# Side-chain swaps in a minibinder against a Pectobacterium SmpA/OmlA family protein

Target, a SmpA/OmlA family protein from Pectobacterium, or possibly one domain of it: MEKKKYCLTNGNLHDIINSNKFGSVKIGSSILDITSSLGEPNSKPEKISRKSKIYNYSYGNVSILVEDEFVVAINIDFHGKSNNFIKLEDMANWNLEDWIKLAKSKSWNIELISDTTKIYGDGISLALSREGKIAMVSIR

Starting design, a helical minibinder of 76 residues: SKKEKEDYSDFVALFIQAMEDDNEELMKEFIHRMPNSQIELLKEIKATKKQIKKLIKLFEKEDMDTYAEKAKKLLE

Computed backbone of the complex, before any changes:
Amino acid sequence: MEKKKYCLTNGNLHDIINSNKFGSVKIGSSILDITSSLGEPNSKPEKISRKSKIYNYSYGNVSILVEDEFVVAINIDFHGKSNNFIKLEDMANWNLEDWIKLAKSKSWNIELISDTTKIYGDGISLALSREGKIAMVSIR
Amino acid sequence: SKKEKEDYSDFVALFIQAMEDDNEELMKEFIHRMPNSQIELLKEIKATKKQIKKLIKLFEKEDMDTYAEKAKKLLE
Repeated sequence: MEKKKYCLTNGNLHDIINSNKFGSVKIGSSILDITSSLGEPNSKPEKISRKSKIYNYSYGNVSILVEDEFVVAINIDFHGKSNNFIKLEDMANWNLEDWIKLAKSKSWNIELISDTTKIYGDGISLALSREGKIAMVSIR
Repeated sequence: SKKEKEDYSDFVALFIQAMEDDNEELMKEFIHRMPNSQIELLKEIKATKKQIKKLIKLFEKEDMDTYAEKAKKLLE
């Protein structure tokens, strides 16, 4: 009986949004790249639906979407107080204006949808509350 | 509910806000990116049956049957 490793490495948000990677995993990475970098997923990868070729590789609050055996998205959820795996450092104290300043410095787009502010560019998307709290970071 | 929202004042719950606003585009973005996270969010906040049924219908509409079945388990 083989012991399964679960491996959730602490990441740093600065590094993630500047490199478009989580660990060594990036868009276009193979399944082997995922497991070599992050270890075994928390559970068996799940097909999103029976009509889909997309599989969800879950690592806690990180979801790696794989289509045709290659990574097509990396999504990081920051809901609630359980963000134990991604260090925000100075960004933990940022208000919405600080995030908008970052977006402008990178020539990213800023979009307001209801109570959500989205900033996006260079294959990175962040969804932010009115107070500047991060809900989700996506790499595509 | 308002009481549950106040209990989670530091909690980032933008998906719940999108559900309350019937913002389908934003809701679809959250579930396609992080489907398991939205289910866990509703579990953590002890969402109402109405909220859970809305998530189930959204998963079904988006052909995300694996997650629709997981979300149904929140109803027992």

The site spans several target strands and their neighbouring loops. Binder Leu14, Phe30, Arg33 and Met34 cover a strand surface that includes target Asn75, Ala127, Ala135 and Met136, while binder Ser37 meets target Asp77. Helix 1 of the binder also reaches target Ser114 and Asp115, and helix 5 lies against the target loop from Glu46 to Arg50.

All structures and binding outcomes here are computed predictions, not measurements. Each mutant is built on, and compared with, the best design so far, called the template. Swaps are always in the binder.

## 1. Y67F

Y67F is predicted to be a roughly affinity-neutral change. In helix 5, binder Tyr67 hydrogen-bonds to target Glu46 and Asn56 and rests against target Ile48. Phenylalanine gives up both bonds, but its ring lies against Glu46 and Ile48, and binder Arg33 gains a backbone hydrogen bond with target Ser63. These contacts may offset the missing hydroxyl. The starting design remains the template.

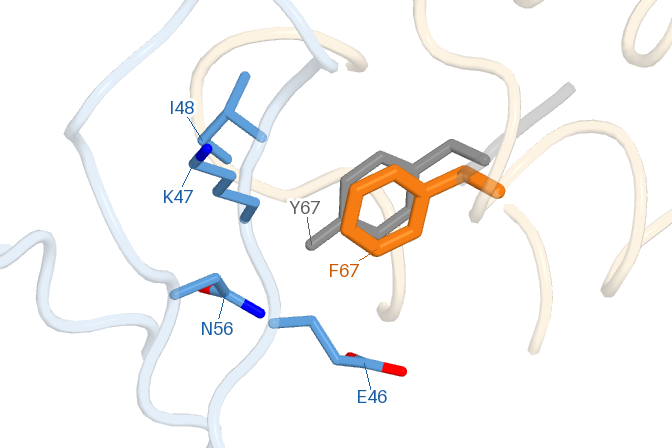
Y67F is shown with the old side chain in gray, the new one in orange, and target Glu46, Lys47, Ile48 and Asn56 in blue. Only one of the repeated predictions is pictured each time, with dashes for its possible hydrogen bonds; the text counts only contacts that most of the models share.

## 2. H32W, M34Y and Y67F

One would expect the H32W, M34Y and Y67F mutant to bind far more weakly than the template. Binder His32 only grazes target Leu65, whereas Met34, in a binder loop, sits against target Asn75, Asp77 and Met136. The mutant cannot be placed reliably on the target. Since Y67F alone is tolerated, the added bulk at position 32, 34 or both is the likelier cause.

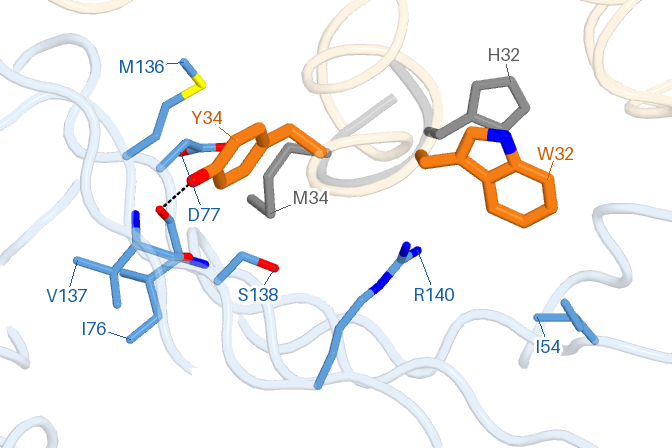
M34Y and H32W are shown with target residues including Ile54, Asp77, Met136 and Arg140.

## 3. F11M, L14D and P35D

Once F11M, L14D and P35D are made, the binder is expected to grip the target far more loosely. Leu14, in binder helix 1, nestles among target Thr116, Ala127, Leu128, Ser129 and Ala135, while binder Phe11 and Pro35 make only marginal contact. Burying a carboxylate in the leucine's place is probably costly, but no dependable complex emerges and the three effects cannot be separated.

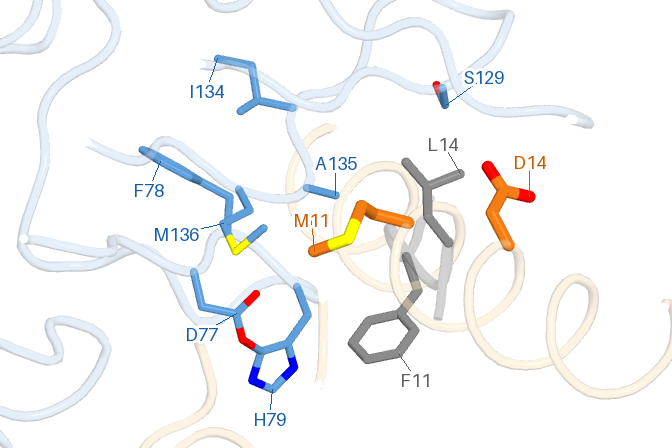
L14D and F11M are laid onto the earlier design's pose, near target His79, Ser129, Ala135 and Met136.

## 4. S37N and Y67Q

With S37N and Y67Q, affinity is estimated to be far lower than the template's. Ser37, in binder helix 3, hydrogen-bonds to target Asp77, and asparagine would alter the reach of that bond. Glutamine at binder position 67 removes the ring that both tyrosine and phenylalanine lay on target Ile48. Either change could matter, and the mutant's position is too uncertain to show new contacts.

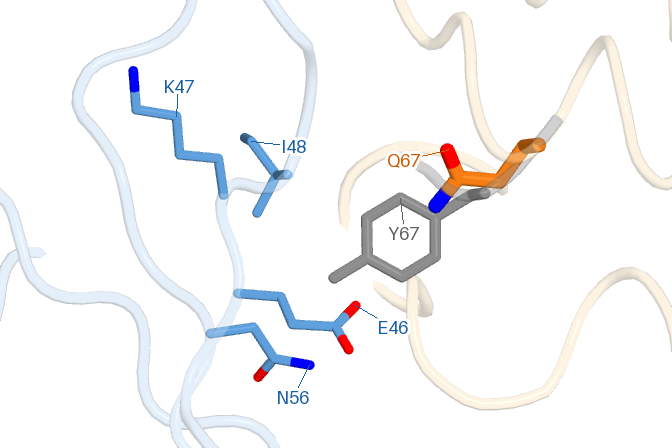
Y67Q is shown with target Glu46, Lys47, Ile48 and Asn56.

## 5. F11Y and Y67K

Together, F11Y and Y67K greatly weaken predicted binding. The first adds a hydroxyl to a helix 1 ring that brushes target His79 and Gly80. The second replaces the ring on target Ile48 with a flexible, positive chain. Although lysine could in principle pair with target Glu46, no credible binding arrangement results. This fits a need for an aromatic residue at binder position 67, though F11Y may contribute.

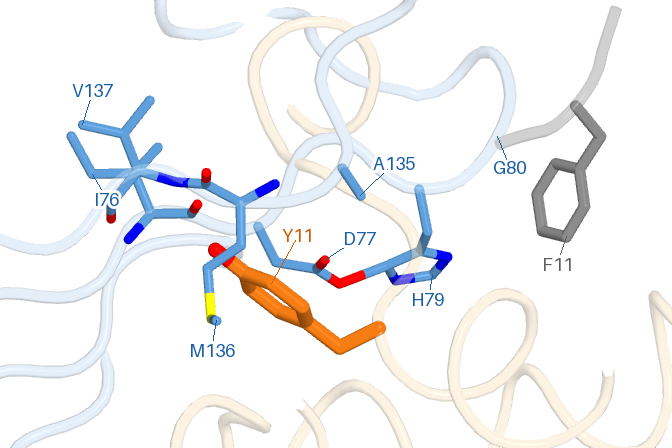
F11Y is laid onto the earlier design's pose, near target Asp77, His79, Gly80 and Met136.

## 6. D65F

The D65F form of the binder is predicted to grip the target less tightly. Asp65, in binder helix 5, forms a salt bridge with target Arg50. Phenylalanine lies against that arginine but cannot complement its charge, which plausibly explains the decline. Farther away, binder Leu14 loses contact with target Thr116, and binder Asp21 loses its hydrogen bond to target Ser114.

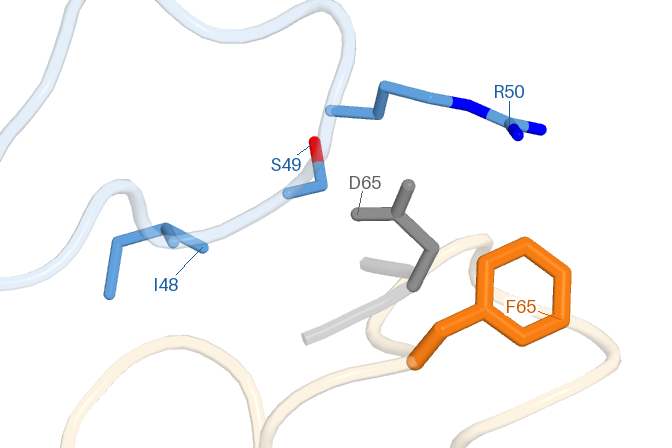
D65F is shown with target Ile48, Ser49 and Arg50.

## 7. Q17K, M34L and S37R

The combination of Q17K, M34L and S37R is modelled as an affinity-enhancing change. In helix 1, binder Lys17 forms a salt bridge with target Asp115, which glutamine simply touches. Binder Arg37 replaces the serine's hydrogen bond to target Asp77 with a salt bridge, and binder Leu34 keeps the methionine's contacts with target Asn75, Asp77 and Met136. Binder Glu29 also settles against target Lys118.

Matching the target's aspartates with positive charges is a reasonable explanation, although no single swap is isolated. All three are carried forward in the new template.

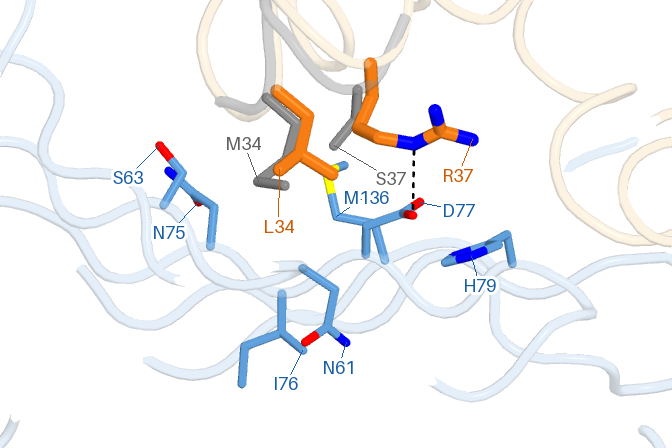
M34L and S37R are shown with target residues including Asn75, Asp77, His79 and Met136.

## 8. V12Q, R37H and D63N

The V12Q, R37H and D63N mutant would be expected to bind more weakly than the template. Binder His37 still touches target Asp77 but, being shorter than arginine and mostly neutral, forms no salt bridge. In a binder loop, Asn63 loses the aspartate's backbone hydrogen bond with target Ser49. Binder position 12 contacts target His79 with either side chain. The lost polar interactions are the likeliest cause.

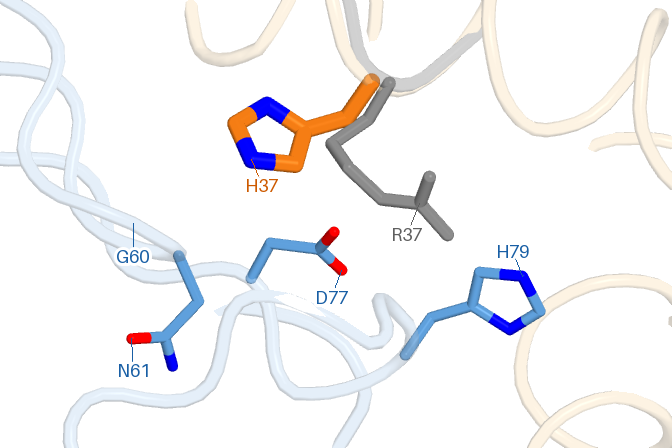
R37H is shown with target Gly60, Asn61, Asp77 and His79.

## 9. S9N

With S9N in place, the binder is predicted to hold the target more tightly than the template does. Neither serine nor asparagine at this helix 1 position makes a lasting contact with the target, so the contacts do not explain the gain. This mutant becomes the template, adding Asn9 to binder Lys17, Leu34 and Arg37.

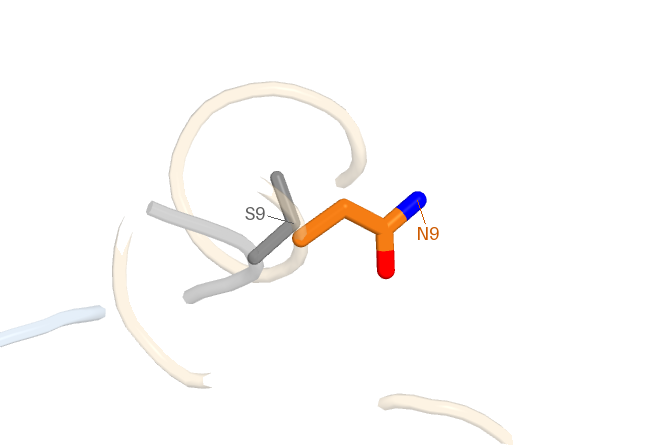
S9N is shown with no target residue close enough to be drawn.

## 10. L34M and R37S

The affinity of the L34M and R37S mutant is estimated to be lower than the template's. Both swaps restore starting residues. Binder Met34 covers much the same surface as leucine but misses target Asn75, and binder Ser37 offers target Asp77 a hydrogen bond in place of the salt bridge. Because binder Lys17 is unchanged, the reversal supports the value of Leu34 and Arg37 as a pair, and both stay.

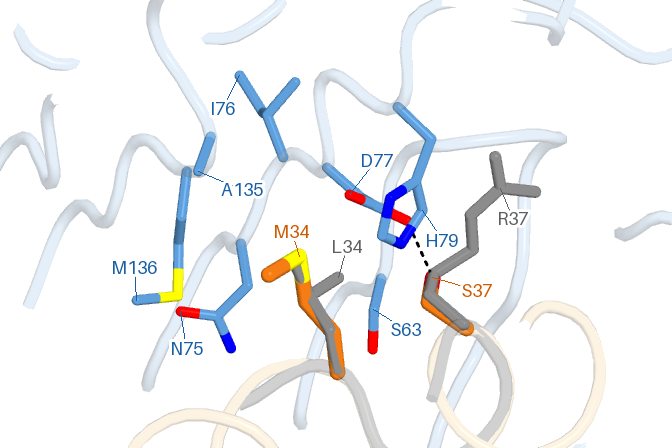
L34M and R37S are shown with target residues including Asn75, Ile76, Asp77 and Met136.

## 11. Y67F

On the current template, Y67F weakens predicted binding. The ring still lies against target Glu46 and Ile48, but the hydrogen bonds to target Glu46 and Asn56 disappear. The same swap is about neutral in mutant 1, where new contacts accompany it. Here tyrosine already rests on Glu46 and nothing new is gained, which may leave the loss uncompensated. The hydroxyl's value appears to depend on the surrounding design.

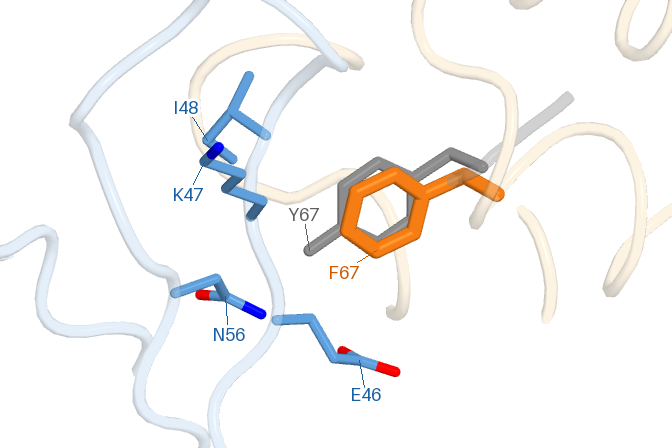
Y67F is shown beside target Glu46, Lys47, Ile48 and Asn56.

## 12. K17R and R33M

The form carrying K17R and R33M has a far looser predicted grip. Binder Arg17 makes a salt bridge with target Asp115, which Lys17 only touches in the current template, but it also approaches the positive target Arg130. In helix 2, binder Met33 keeps the backbone hydrogen bond with target Asn75 and the packing against target Asn75, Met136 and Ser138. It escapes the like charges of target Lys118 and Arg140 but loses a hydrogen bond to Ser138. The new repulsion or the loss of polarity at position 33 could be responsible.

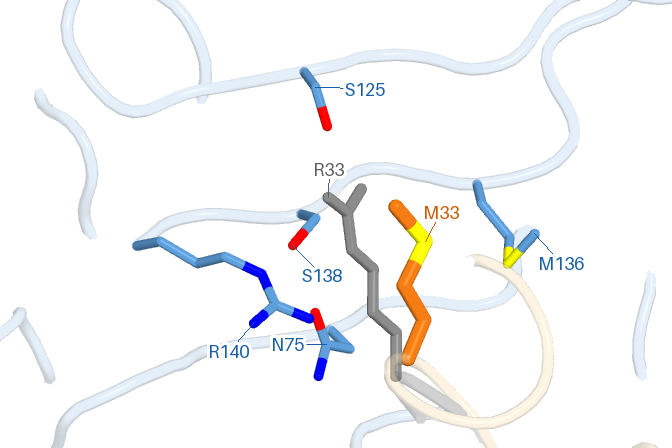
R33M is shown with target Asn75, Ser125, Met136, Ser138 and Arg140.

## 13. E4Y and M64V

E4Y with M64V is computed to be a strongly affinity-reducing change. Glu4, early in binder helix 1, has no persistent target contact, and Met64, in a binder loop, only skims target Ile48 and Ser49. The mutant has no well-defined placement, and these sparse contacts do not explain why. A β-branched valine might distort the loop leading into helix 5, but that is conjecture.

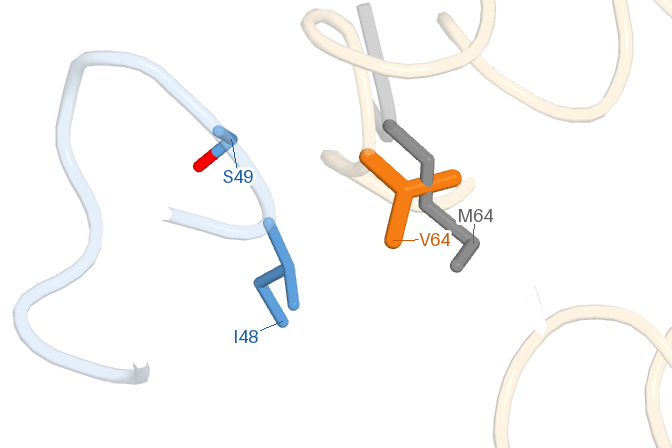
M64V is shown with target Ile48 and Ser49.

## 14. D65L

One would expect D65L to leave the binder far more weakly bound. In the template, binder Asp65 lies against target Arg50, pairs with its charge and hydrogen-bonds to its backbone. Leucine can form neither polar interaction and hardly reaches the arginine. Nearby, binder Tyr67 loses its hydrogen bond to target Glu46. Together with D65F, this suggests that a hydrophobic residue is a poor partner for this end of the target loop.

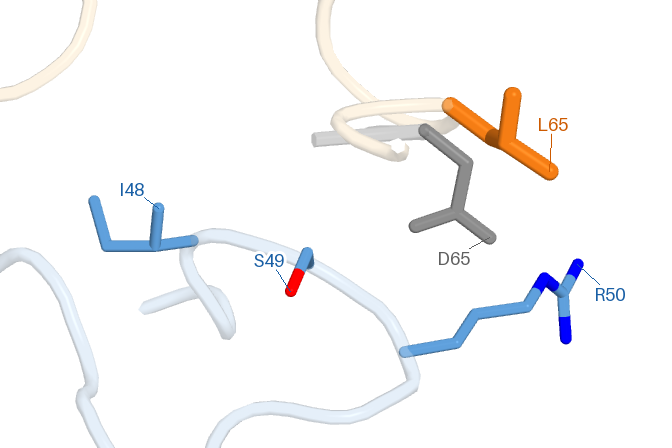
D65L is shown with target Ile48, Ser49 and Arg50.

## 15. F30L

After F30L, the binder is expected to hold the target far more loosely. Phe30, in binder helix 2, spans target Ala135 and Met136, whereas leucine reaches only Met136. Binder Leu14 also loses contact with target Ser129, and binder Lys17 with target Asp115. These losses in helix 1 suggest that the ring supports the binding face as a whole, beyond its own contact with Ala135.

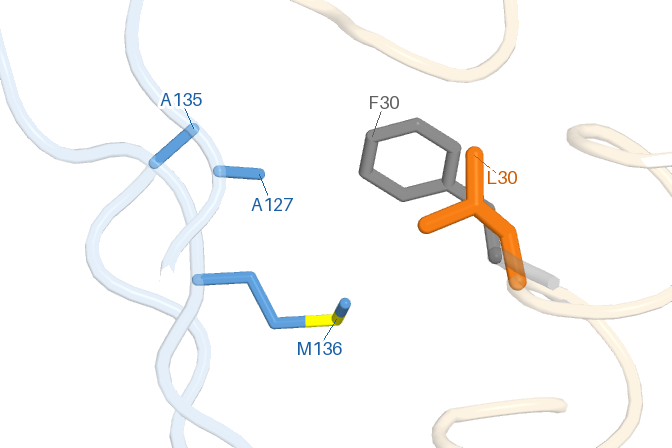
F30L is shown with target Ala127, Ala135 and Met136.

## 16. L14M and K70R

For L14M with K70R, estimated affinity falls far below the template's. Binder Met14 keeps most of the leucine's neighbours but loses target Ala127. In helix 5, binder Arg70 preserves the lysine's salt bridge with target Glu46. Branched leucine may fit the strand surface better, but such modest contact changes do not account for so large a drop, and neither swap is tested alone.

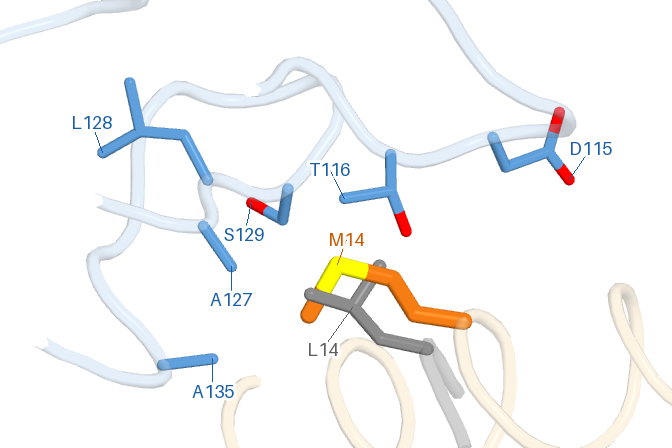
L14M is shown with target residues including Thr116, Ala127, Ser129 and Ala135.

## 17. D21K, H32S and E44Y

D21K, H32S and E44Y together are predicted to weaken binding severely. Asp21, in binder helix 1, hydrogen-bonds to target Ser114. Lysine loses that bond and makes no salt bridge with the adjacent target Asp115. In helix 3, binder Tyr44 gives up the glutamate's contact with target Lys81, while binder position 32 stays at the fringe of target Leu65. Removing either acidic side chain may contribute.

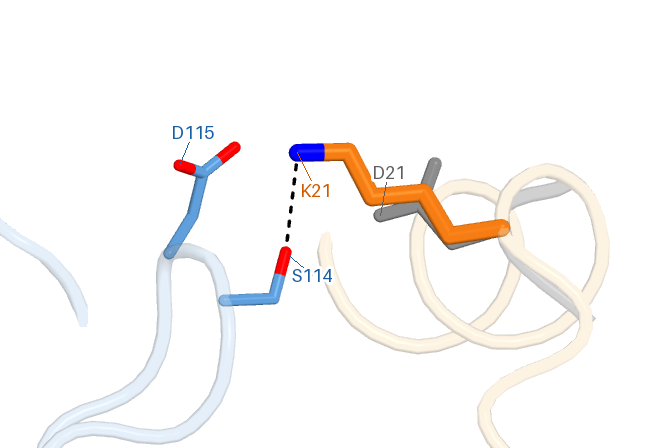
D21K is shown with target Ser114 and Asp115.

## 18. D21H, R33Y and D65Q

The D21H, R33Y and D65Q form is modelled as gripping the target far less tightly. The binder shifts on the target, and its His21 and Gln65 find no stable partners, whereas the aspartates engage target Ser114 and Arg50. Binder Tyr33 lies on target Ile48, away from the arginine's place by target Asn75 and Met136. Changing three separate attachment points at once probably destabilizes the original arrangement.

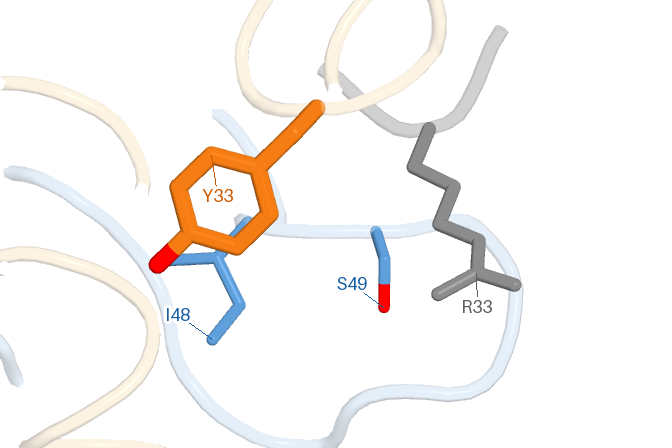
R33Y is shown with target Ile48 and Ser49, with the old binder laid onto the new pose.

## 19. N23H and R33Q

N23H with R33Q is predicted to be an affinity-enhancing change. In a binder loop, His23 settles against target Ile113 and Ser114, which asparagine scarcely reaches. Binder Gln33 keeps the backbone hydrogen bond with target Asn75 and the packing against target Asn75, Met136 and Ser138. It loses the hydrogen bond to Ser138 but no longer places a positive charge near target Lys118 and Arg140.

Added packing and reduced repulsion may both help. Methionine also removes that charge in mutant 12, which fares poorly, so charge relief does not guarantee a gain. Both swaps are carried forward.

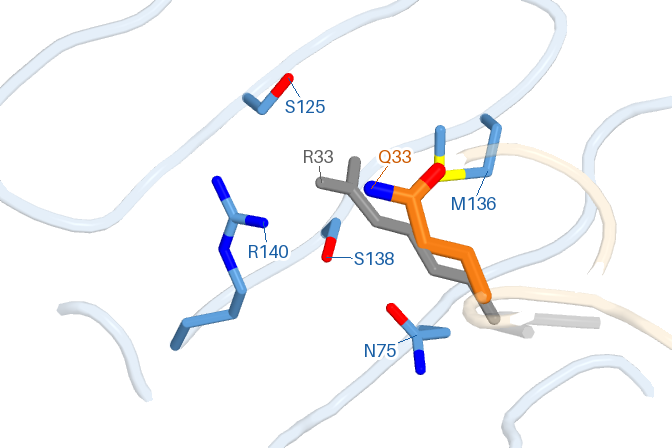
R33Q is shown with target Asn75, Ser125, Met136, Ser138 and Arg140.

## The final design

The best design overall is mutant 19: SKKEKEDYNDFVALFIKAMEDDHEELMKEFIHQLPNRQIELLKEIKATKKQIKKLIKLFEKEDMDTYAEKAKKLLE

It carries S9N, Q17K, N23H, R33Q, M34L and S37R. Its predicted binding is far better than that of the starting design, and its interface is modelled with confidence.

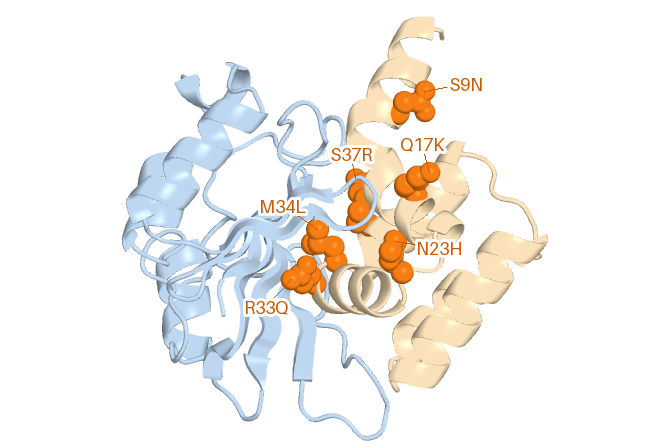
The whole final complex is shown with the target in pale blue, the binder in pale orange, and side chains that differ from the start as orange spheres.

## What this target wants from a binder

Over the target's strands, the predictions favor hydrophobic side chains of particular shapes: binder Leu14 near target Thr116 and Ser129, and binder Leu34 against target Asn75, Asp77 and Met136. They also favor keeping binder Phe30, possibly for structural support, since it is not among the final design's direct contacts.

Around this patch, they favor complementary charges, with binder Arg37 at target Asp77 and binder Lys17 beside target Asp115. The salt bridges from binder Glu29 to target Lys118 and from binder Lys70 to target Glu46 are present in both the starting and final designs. Binder Asp21 hydrogen-bonds to target Ser114. A neutral, polar Gln33 and a His23 that reaches target Ile113 are favored as a pair, and binder Asn9 is favored for no evident reason.

Along the target loop from Glu46 to Arg50, the predictions favor hydrogen bonding. Binder Asp65 and Thr66 engage the loop's backbone in the final design, while binder Tyr67 offers a ring to target Ile48 and a hydroxyl to target Glu46 and Asn56.

The clearest things to avoid, each seen in single swaps, are a hydrophobic residue at binder position 65, leucine at 30 and, in the improved design, phenylalanine at 67. Combined swaps argue more tentatively against charge at 14, bulky aromatics at 33 or 34, a non-aromatic residue at 67, and replacement of binder Asp21 or Arg37.